The starting design is an 86-residue minibinder that lays its third and fourth helices against a bacterial methyltransferase domain-containing protein. All structures and changes in binding described here are computed, and none is measured.

Target sequence: MTIKLDIGYIPCHPKIVDAMLTLAHLTEKDVLYDLGCGDGRIIIRAAQQYNVKGIGIDLDPQRIKQANINAKLAGVNRRVTFLCQNLFDTQISQATVVTLYLLPHLNLKLLPLLLKQLQPGSRIVSRDFDMGDWVASKIWHLQVEEEEVKLYYWVVR

Starting binder sequence: SEEMELIMEILEEMSKNGKGNSKRVRRLKRKLKRLLRRRGISVSDKKLDRAFETLRKVYRRYLRYRKEIDEEARDFFYDNLLEMVQ

This is the structural model for those sequences.
């Protein structure tokens, strides 16, 4: 049984990508993980705009193939890595920022792994879906086309 | 499967003009609960409603960007609905 863990069929609008990266307060010293990276656009944009090391995780090998093509075309392939893996089986301890677009029950399953592996001061940005009882430090509201989008922001303590 | 078709029918109906809790949607949810119970899955109304409200948002975005619900999307909705209610 192949279970799709992320919402990778819905590409992230460029305005949402830029907002997520702004909210994350990225600097060149950060290491960004995108858990469910799709065609790599968040990771690629981050490498372009902030010179960060970026790692994208997706279970779909075709999306990973496309993400690598896109990174090469964007000239950032030496700063980014795309892994065809289950995000629940991935080591993320080197991450300083994590971006997510996962359904709520998956966020809740992931939360213990995030808190175990991430260092204090690491930031998490989630599109649309929160982390249950863990209250976000910031919530941004965006209007993109005819759609309202929420961005949640946490700092690991 | 019969559960998959019912789940997709509920999401399609919920996506029509602001009718997330129509009489038809409630009837279809009751039918789904009966089918799930026959397979050993007991689901509260609250848990089922919460799951469908979440998936409705994703379903509408899927249609906006993809224009259709293909087999892979159907598997996504089916698998996640079952995880959310168990």
């Amino acid at each position: 049984m192949t279970i799709k863990l992320d919402i990778g069929y819905i590409p992230c609008h460029p305005k949402i990508v830029d907002a997520m990266l702004t909210l994350a307060h990225l600097t060149e010293k950060d290491v960004l993980y995108d858990l469910g990276c799709g065609d790599g656009r968040i990771i690629i944009r981050a490498a372009q705009q902030y010179n960060v090391k970026g790692i994208g995780i997706d279970l779909d090998p075709q999306r990973i193939k496309q993400a690598n093509i896109n990174a090469k075309l964007a000239g950032v392939n030496r700063r980014v890595t795309f892994l065809c893996q289950n995000l629940f089986d991935t080591q993320i301890s080197q991450a300083t920022v994590v971006t997510l677009y996962l359904l709520p029950h998956l966020n809740l399953k992931l939360l213990p792994l995030l808190l175990k592996q991430l260092q204090p001061g690491s930031r998490i940005v989630s599109r649309d879906f929160d982390m249950g009882d863990w209250v976000a430090s910031k919530i941004w509201h965006l209007q993109v086309e005819e759609e309202e989008v929420k961005l949640y922001y946490w700092v690991v303590r | 499967s019969e559960e998959m078709e019912l789940i997709m029918e509920i999401l399609e109906e919920m996506s029509k003009n602001g009718k997330g809790n129509s009489k038809r949607v409630r009837r279809l949810k009751r039918k789904l609960k009966r089918l799930l119970r026959r397979r050993g899955i007991s689901v509260s109304d609250k848990k089922l409603d919460r799951a469908f409200e979440t998936l409705r948002k994703v379903y509408r975005r899927y249609l906006r960007y993809r224009k259709e619900i293909d087999e892979e999307a159907r598997d996504f909705f089916y698998d996640n609905l079952l995880e959310m209610v168990q």

On binder helix 3, Thr54, Leu55 and Val58 cover target Ile7, Leu103, Pro104 and Phe129, while binder Tyr62, Tyr65 and Arg66 line the target's Tyr9–Pro11 stretch. Binder Arg61 and Arg64 both pair with target Glu147. Helix 4 places Glu72 and Phe76 by the target's N-terminal segment, and Asn80, Glu83 and Met84 around target His105. Each variant is made from, and compared with, the best design so far, called the template.

The first variant has valine in place of Tyr62 and isoleucine in place of Arg66. Predicted affinity declines from the template. Val62 still lies against target Tyr9 and Ile10, but Ile66 loses the arginine's contact with Tyr9, and binder Glu83 drops its hydrogen bond to target His105. The shorter, branched side chains may cover this stretch less well.

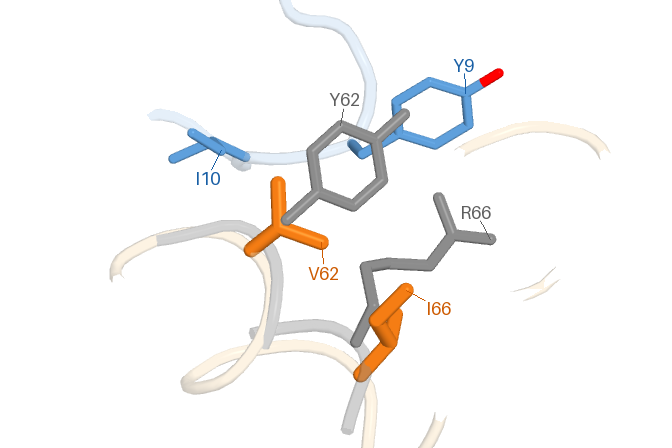
Valine in place of Tyr62 and isoleucine in place of Arg66 near target Tyr9 and Ile10, with old side chains gray, new ones orange and target residues blue. These views use one predicted model apiece and draw its polar contacts as dashes; a bond that most other predictions lack is treated as absent in the text.

Putting aspartate in place of Glu72 and leucine in place of Glu83 is expected to weaken binding. Asp72 keeps the salt bridge to target Lys4 but, being shorter, stops resting against Lys4 and Tyr9. Leu83 touches target His105 yet cannot hydrogen-bond to it as glutamate does. Either loss could be responsible.

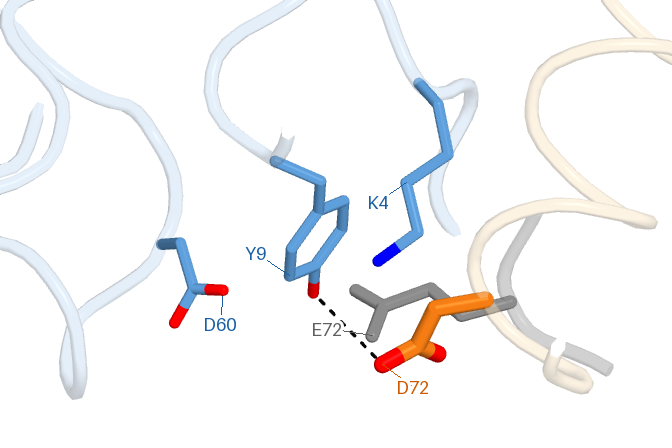
Aspartate in place of Glu72, with target Lys4, Tyr9 and Asp60.

With tryptophan in place of Arg61 and arginine in place of Glu72, the modelled interface is plausibly more stable. Arg61 pairs with target Asp128 and Glu147 but lies near the positive Arg127; Trp61 instead settles against target Ile16, Val144, Glu145 and Glu147. Position 72 trades its salt bridge with target Lys4 for one with target Asp60, previously a like-charged neighbor. Binder Arg60 also pairs with Glu147. Nonpolar burial and relief of repulsion may both contribute, and both edits enter the template.

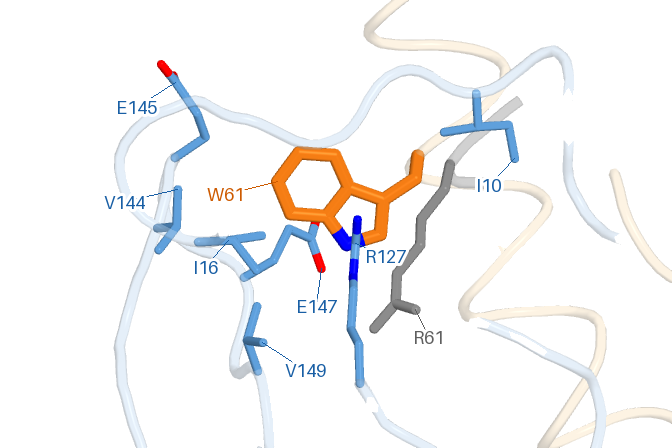
Tryptophan in place of Arg61, with target Ile16, Arg127, Val144, Glu145 and Glu147.

Relative to the template, alanine in place of Tyr62 with glutamate in place of Arg72 seems to leave predicted complex formation about the same. Ala62 retains target Ile10 but loses Tyr9, and Glu72 gives up the arginine's contacts with target Tyr9 and Asp60. These losses do not explain the neutral result, which hints that Trp61 matters more than Arg72.

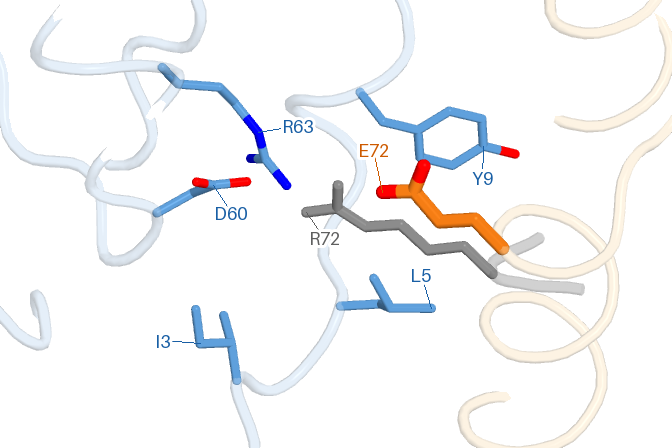
Glutamate in place of Arg72, with target Leu5, Tyr9 and Asp60.

For serine in place of Asn80, predicted affinity shows no real departure from the template. Asn80 rests on target Leu103 and hydrogen-bonds to His105, whereas the smaller serine only grazes them. That hydrogen bond appears dispensable here, although the template keeps Asn80.

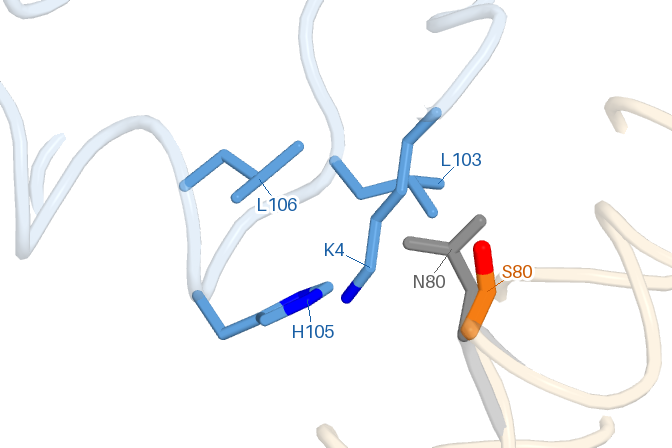
Serine in place of Asn80, with target Leu103 and His105.

Glutamine in place of Trp61, together with leucine in place of Ala73, is predicted to make binding much weaker. Gln61 touches target Ile10 and hydrogen-bonds to Arg127 but abandons the surface around Ile16 and Val144. Leu73 lacks the alanine's contact with target Tyr9. Losing the broad indole ring is a likely cause, though the edits are not separated.

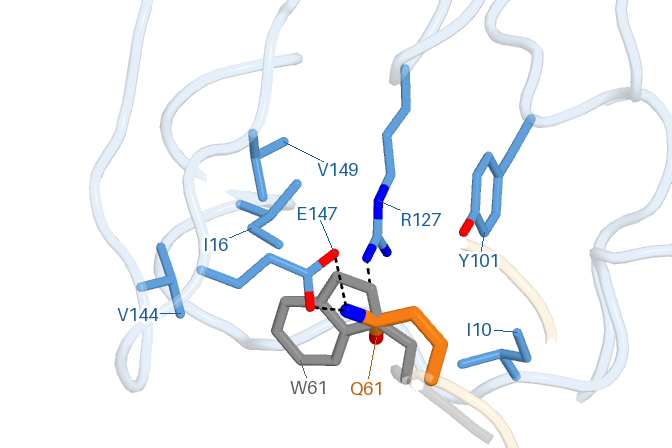
Glutamine in place of Trp61, with target Ile10, Ile16, Arg127 and Val144.

With tyrosine in place of Arg66, the computed interface is plausibly more stable. The arginine only brushes target Tyr9, while the tyrosine lies against Tyr9 and Pro11 and hydrogen-bonds to the Tyr9 backbone. Binder Tyr65 regains target Ile10, and binder Lys57 meets target Asp128. A ring with a polar tip seems to suit a site offering both nonpolar surface and accessible backbone. Tyr66 joins the template.

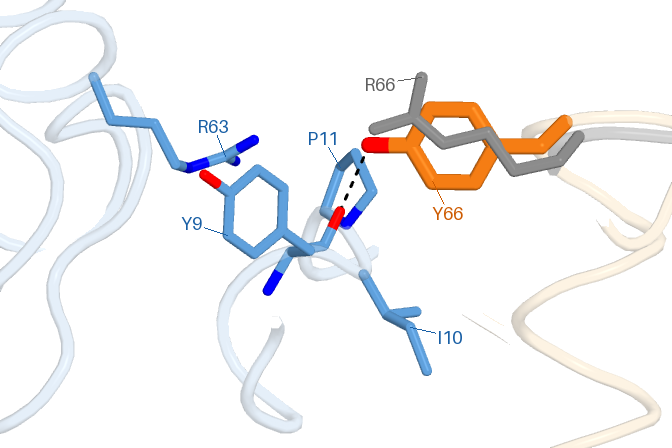
Tyrosine in place of Arg66, with target Tyr9, Ile10 and Pro11.

Serine in place of Thr54 with lysine in place of Arg64 seems, in the prediction, to favor complex formation. Ser54 keeps the threonine's contacts with target Pro104 and Phe129. Lys64 preserves the salt bridge to target Glu147, now also lies along that residue, and adds a hydrogen bond to the Glu145 backbone. Binder Arg60 settles against Glu147, while binder Lys57 leaves target Asp128. A closer fit to the acidic patch may explain the gain, and both edits are carried forward.

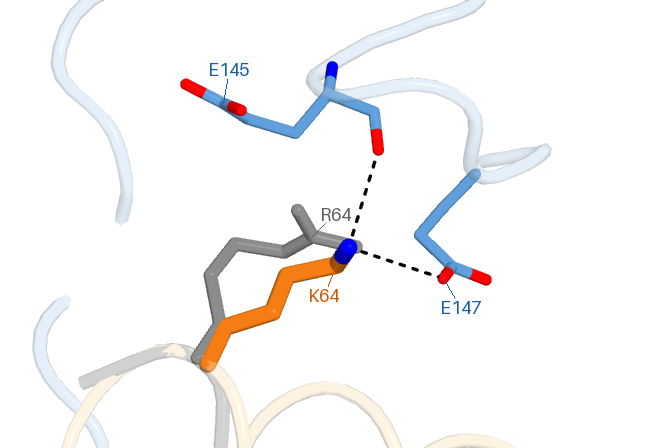
Lysine in place of Arg64, with target Glu145 and Glu147.

For glutamate in place of Arg50, computed affinity stays about level with the template. Neither side chain makes lasting contact with the target, which probably explains why reversing the charge matters so little. Arg50 stays.

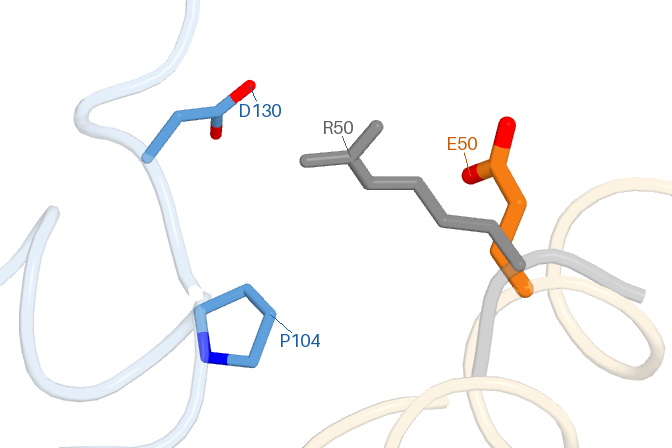
Glutamate in place of Arg50, with target Pro104 and Asp130.

Introducing arginine in place of Trp61 and glutamine in place of Phe76 is expected to weaken binding greatly. Arg61 pairs with target Asp128 and Glu147 but sits near Arg127 and leaves His13, Ile16 and Val144. Gln76 hydrogen-bonds to the backbone of target Asp6 and Ile7, losing the phenylalanine's contacts with Leu5 and Leu103. The binder shifts, and its Arg60 releases Glu147. The new polar bonds apparently cannot replace the aromatic packing.

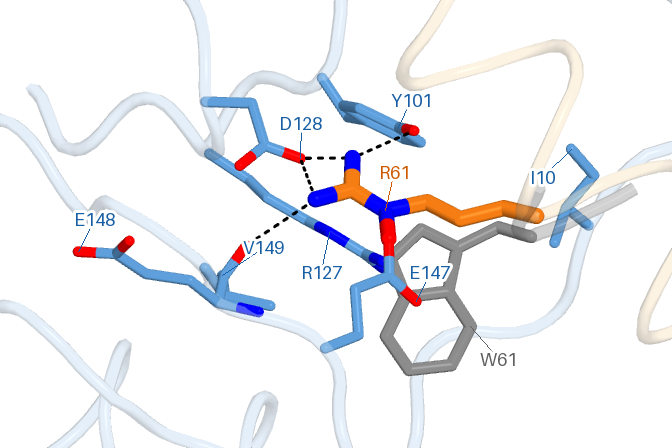
Arginine in place of Trp61, with target Tyr101, Arg127, Asp128 and Glu147.

With lysine in place of Trp61 alone, the modelled interface is plausibly far less stable. Lys61 reaches target Ile10 and Asp128, but approaches the positive Arg127 and forfeits the tryptophan's contacts. Binder Ser54 also loses target Phe129, and binder Arg60 loses target Glu147. This variant isolates position 61 and suggests that a salt bridge is a poor substitute for a large ring there.

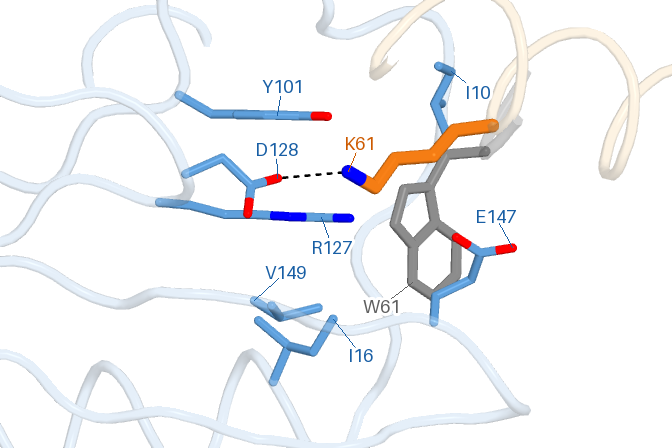
Lysine in place of Trp61, with target Ile10, Ile16, Arg127 and Asp128.

Relative to the template, methionine in place of Arg72 with valine in place of Asn80 is predicted to strongly disfavor complex formation. Met72 touches target Ile3 instead of Leu5 and Tyr9, and Val80 loses target Leu103 and the hydrogen bond to His105. The binder moves, gaining contacts around target Asp128 and Asp133 while its Leu55 and Val58 lose target Leu103 and Ile7. Since both edited positions tolerate other changes, this displacement may matter more than the missing hydrogen bonds.

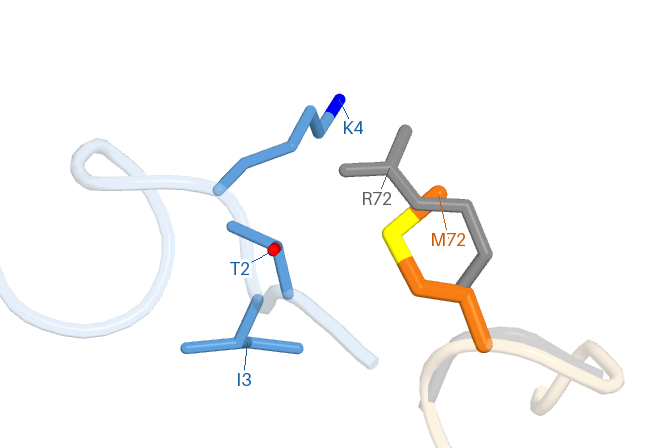
Methionine in place of Arg72 near target Thr2, Ile3 and Lys4, with the old binder overlaid on the new pose.

For tryptophan in place of Arg60, predicted affinity is essentially that of the template. The ring lies on target Glu145 and Glu147, but the salt bridges from binder positions 60 and 64 to Glu147 disappear. Binder Arg56 and Lys57 pair with target Glu147 and Asp128 respectively, perhaps compensating. The edit is not kept.

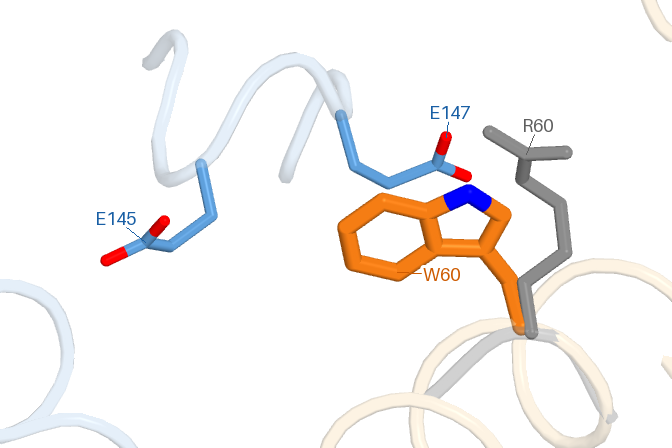
Tryptophan in place of Arg60, with target Glu145 and Glu147.

Histidine in place of Arg50 plus arginine in place of Ser54 is expected to make binding much weaker. Position 50 remains unengaged. Arg54 pairs with target Asp130 but vacates Pro104 and Phe129, and binder Val58, Arg72 and Phe76 lose contacts with the target's N-terminal segment. A long, charged side chain may fit poorly where serine or threonine sits closely.

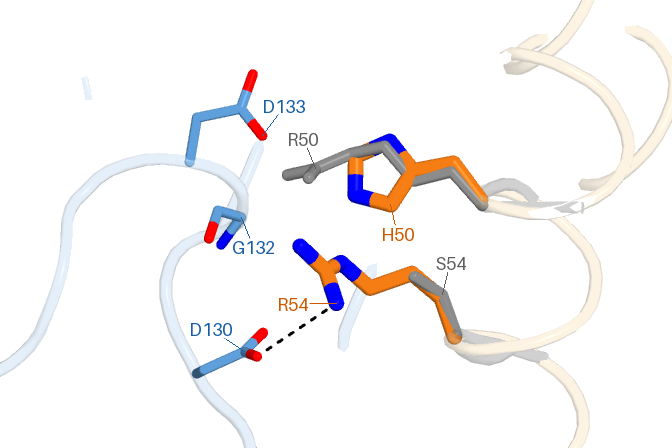
Arginine in place of Ser54 and histidine in place of Arg50 near target Asp130, Gly132 and Asp133, with the old binder overlaid on the new pose.

With arginine in place of Trp61 and glutamate in place of Lys64, the computed interface is plausibly less stable. Arg61 again exchanges the ring's packing for polar contacts beside target Arg127. Glu64 disengages from target Glu145 and Glu147, as like charges would. The contacts do not explain why this decline is smaller than with Lys61 alone.

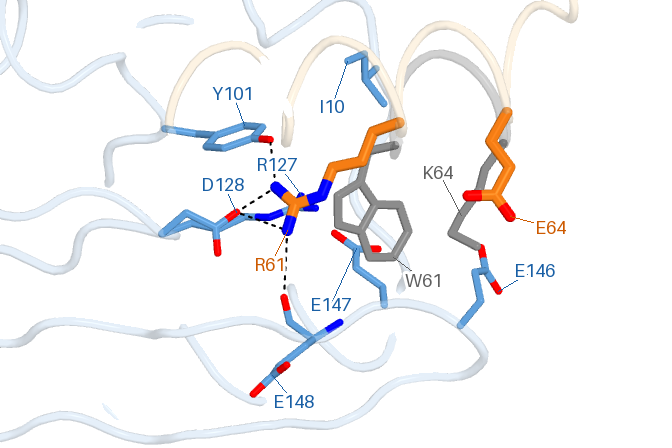
Arginine in place of Trp61 and glutamate in place of Lys64, with target Arg127, Asp128 and Glu147.

Glutamate in place of Lys64 with aspartate in place of Asn80 seems to strongly disfavor the modelled complex. Glu64 sits against the like-charged target Glu145, without the lysine's salt bridge or backbone hydrogen bond. Asp80 keeps target Leu103 but loses His105. Repulsion at the acidic patch probably contributes, despite a new pairing of binder Arg56 with target Glu147.

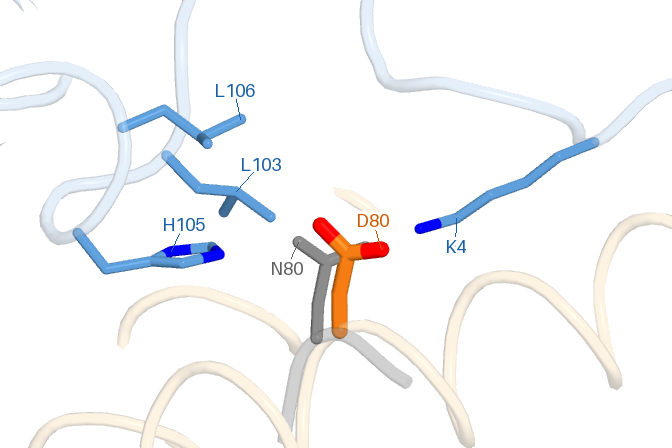
Aspartate in place of Asn80, with target Leu103 and His105.

For tyrosine in place of Val58 and asparagine in place of Met84, predicted affinity falls far below the template. Tyr58 meets target Ile10, Tyr101 and Leu103 instead of Ile7 and Phe129, and Asn84 keeps target His105 but loses Pro104. The binder repositions, with its Trp61, Tyr65 and Tyr66 each losing some packing. The bulkier residue 58 may wedge helix 3 out of place, though Asn84 could share the responsibility.

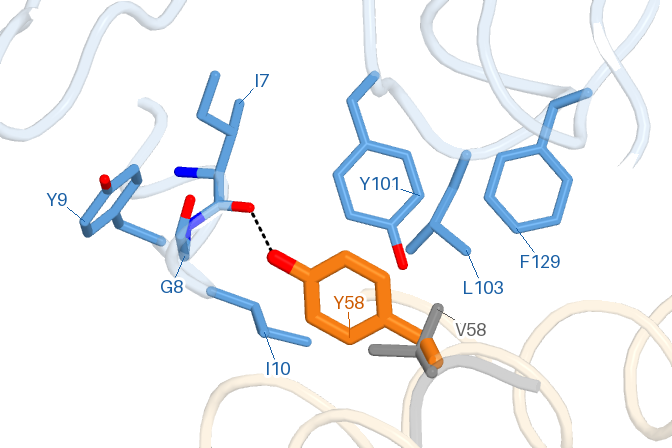
Tyrosine in place of Val58, with target Ile7, Ile10, Tyr101, Leu103 and Phe129.

The best design overall carries Ser54, Trp61, Lys64, Tyr66 and Arg72. It is predicted to bind far better than the starting design, and its interface is modelled with confidence.

Final binder sequence: SEEMELIMEILEEMSKNGKGNSKRVRRLKRKLKRLLRRRGISVSDKKLDRAFESLRKVYRWYLKYYKEIDERARDFFYDNLLEMVQ

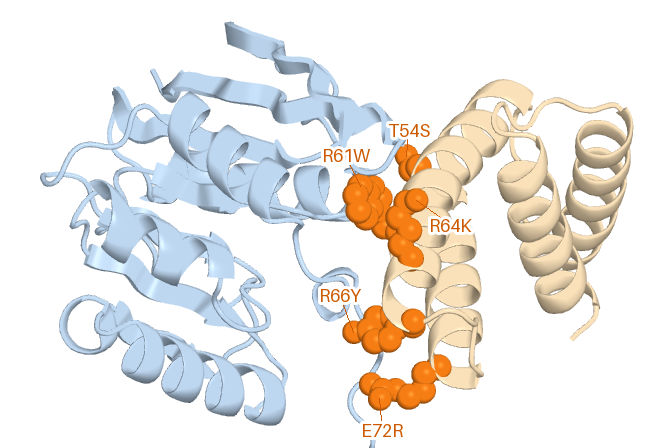
The final complex, with the target pale blue, the binder pale orange and side chains that differ from the start as orange spheres.

The predictions most clearly favor tryptophan at binder position 61, spread over target His13, Ile16, Val144, Glu145 and Glu147. They also favor tyrosine at 66 against target Tyr9 and its backbone. Evidence from paired edits supports lysine at 64 beside target Glu145 and Glu147, compact side chains at 54 and 58 over target Pro104, Phe129 and Ile7, and phenylalanine at 76 between target Leu5, Ile7 and Leu103.

Binder positions 50, 60, 62, 72 and 80 each tolerate at least one substitution, although variants with valine or aspartate at 80 fare poorly alongside their partner edits. The predictions argue against flexible polar or positive residues at 61, negative charge at 64, and bulk at 54 or 58. On this surface, a new salt bridge or hydrogen bond is seldom expected to repay the loss of well-fitted nonpolar contact.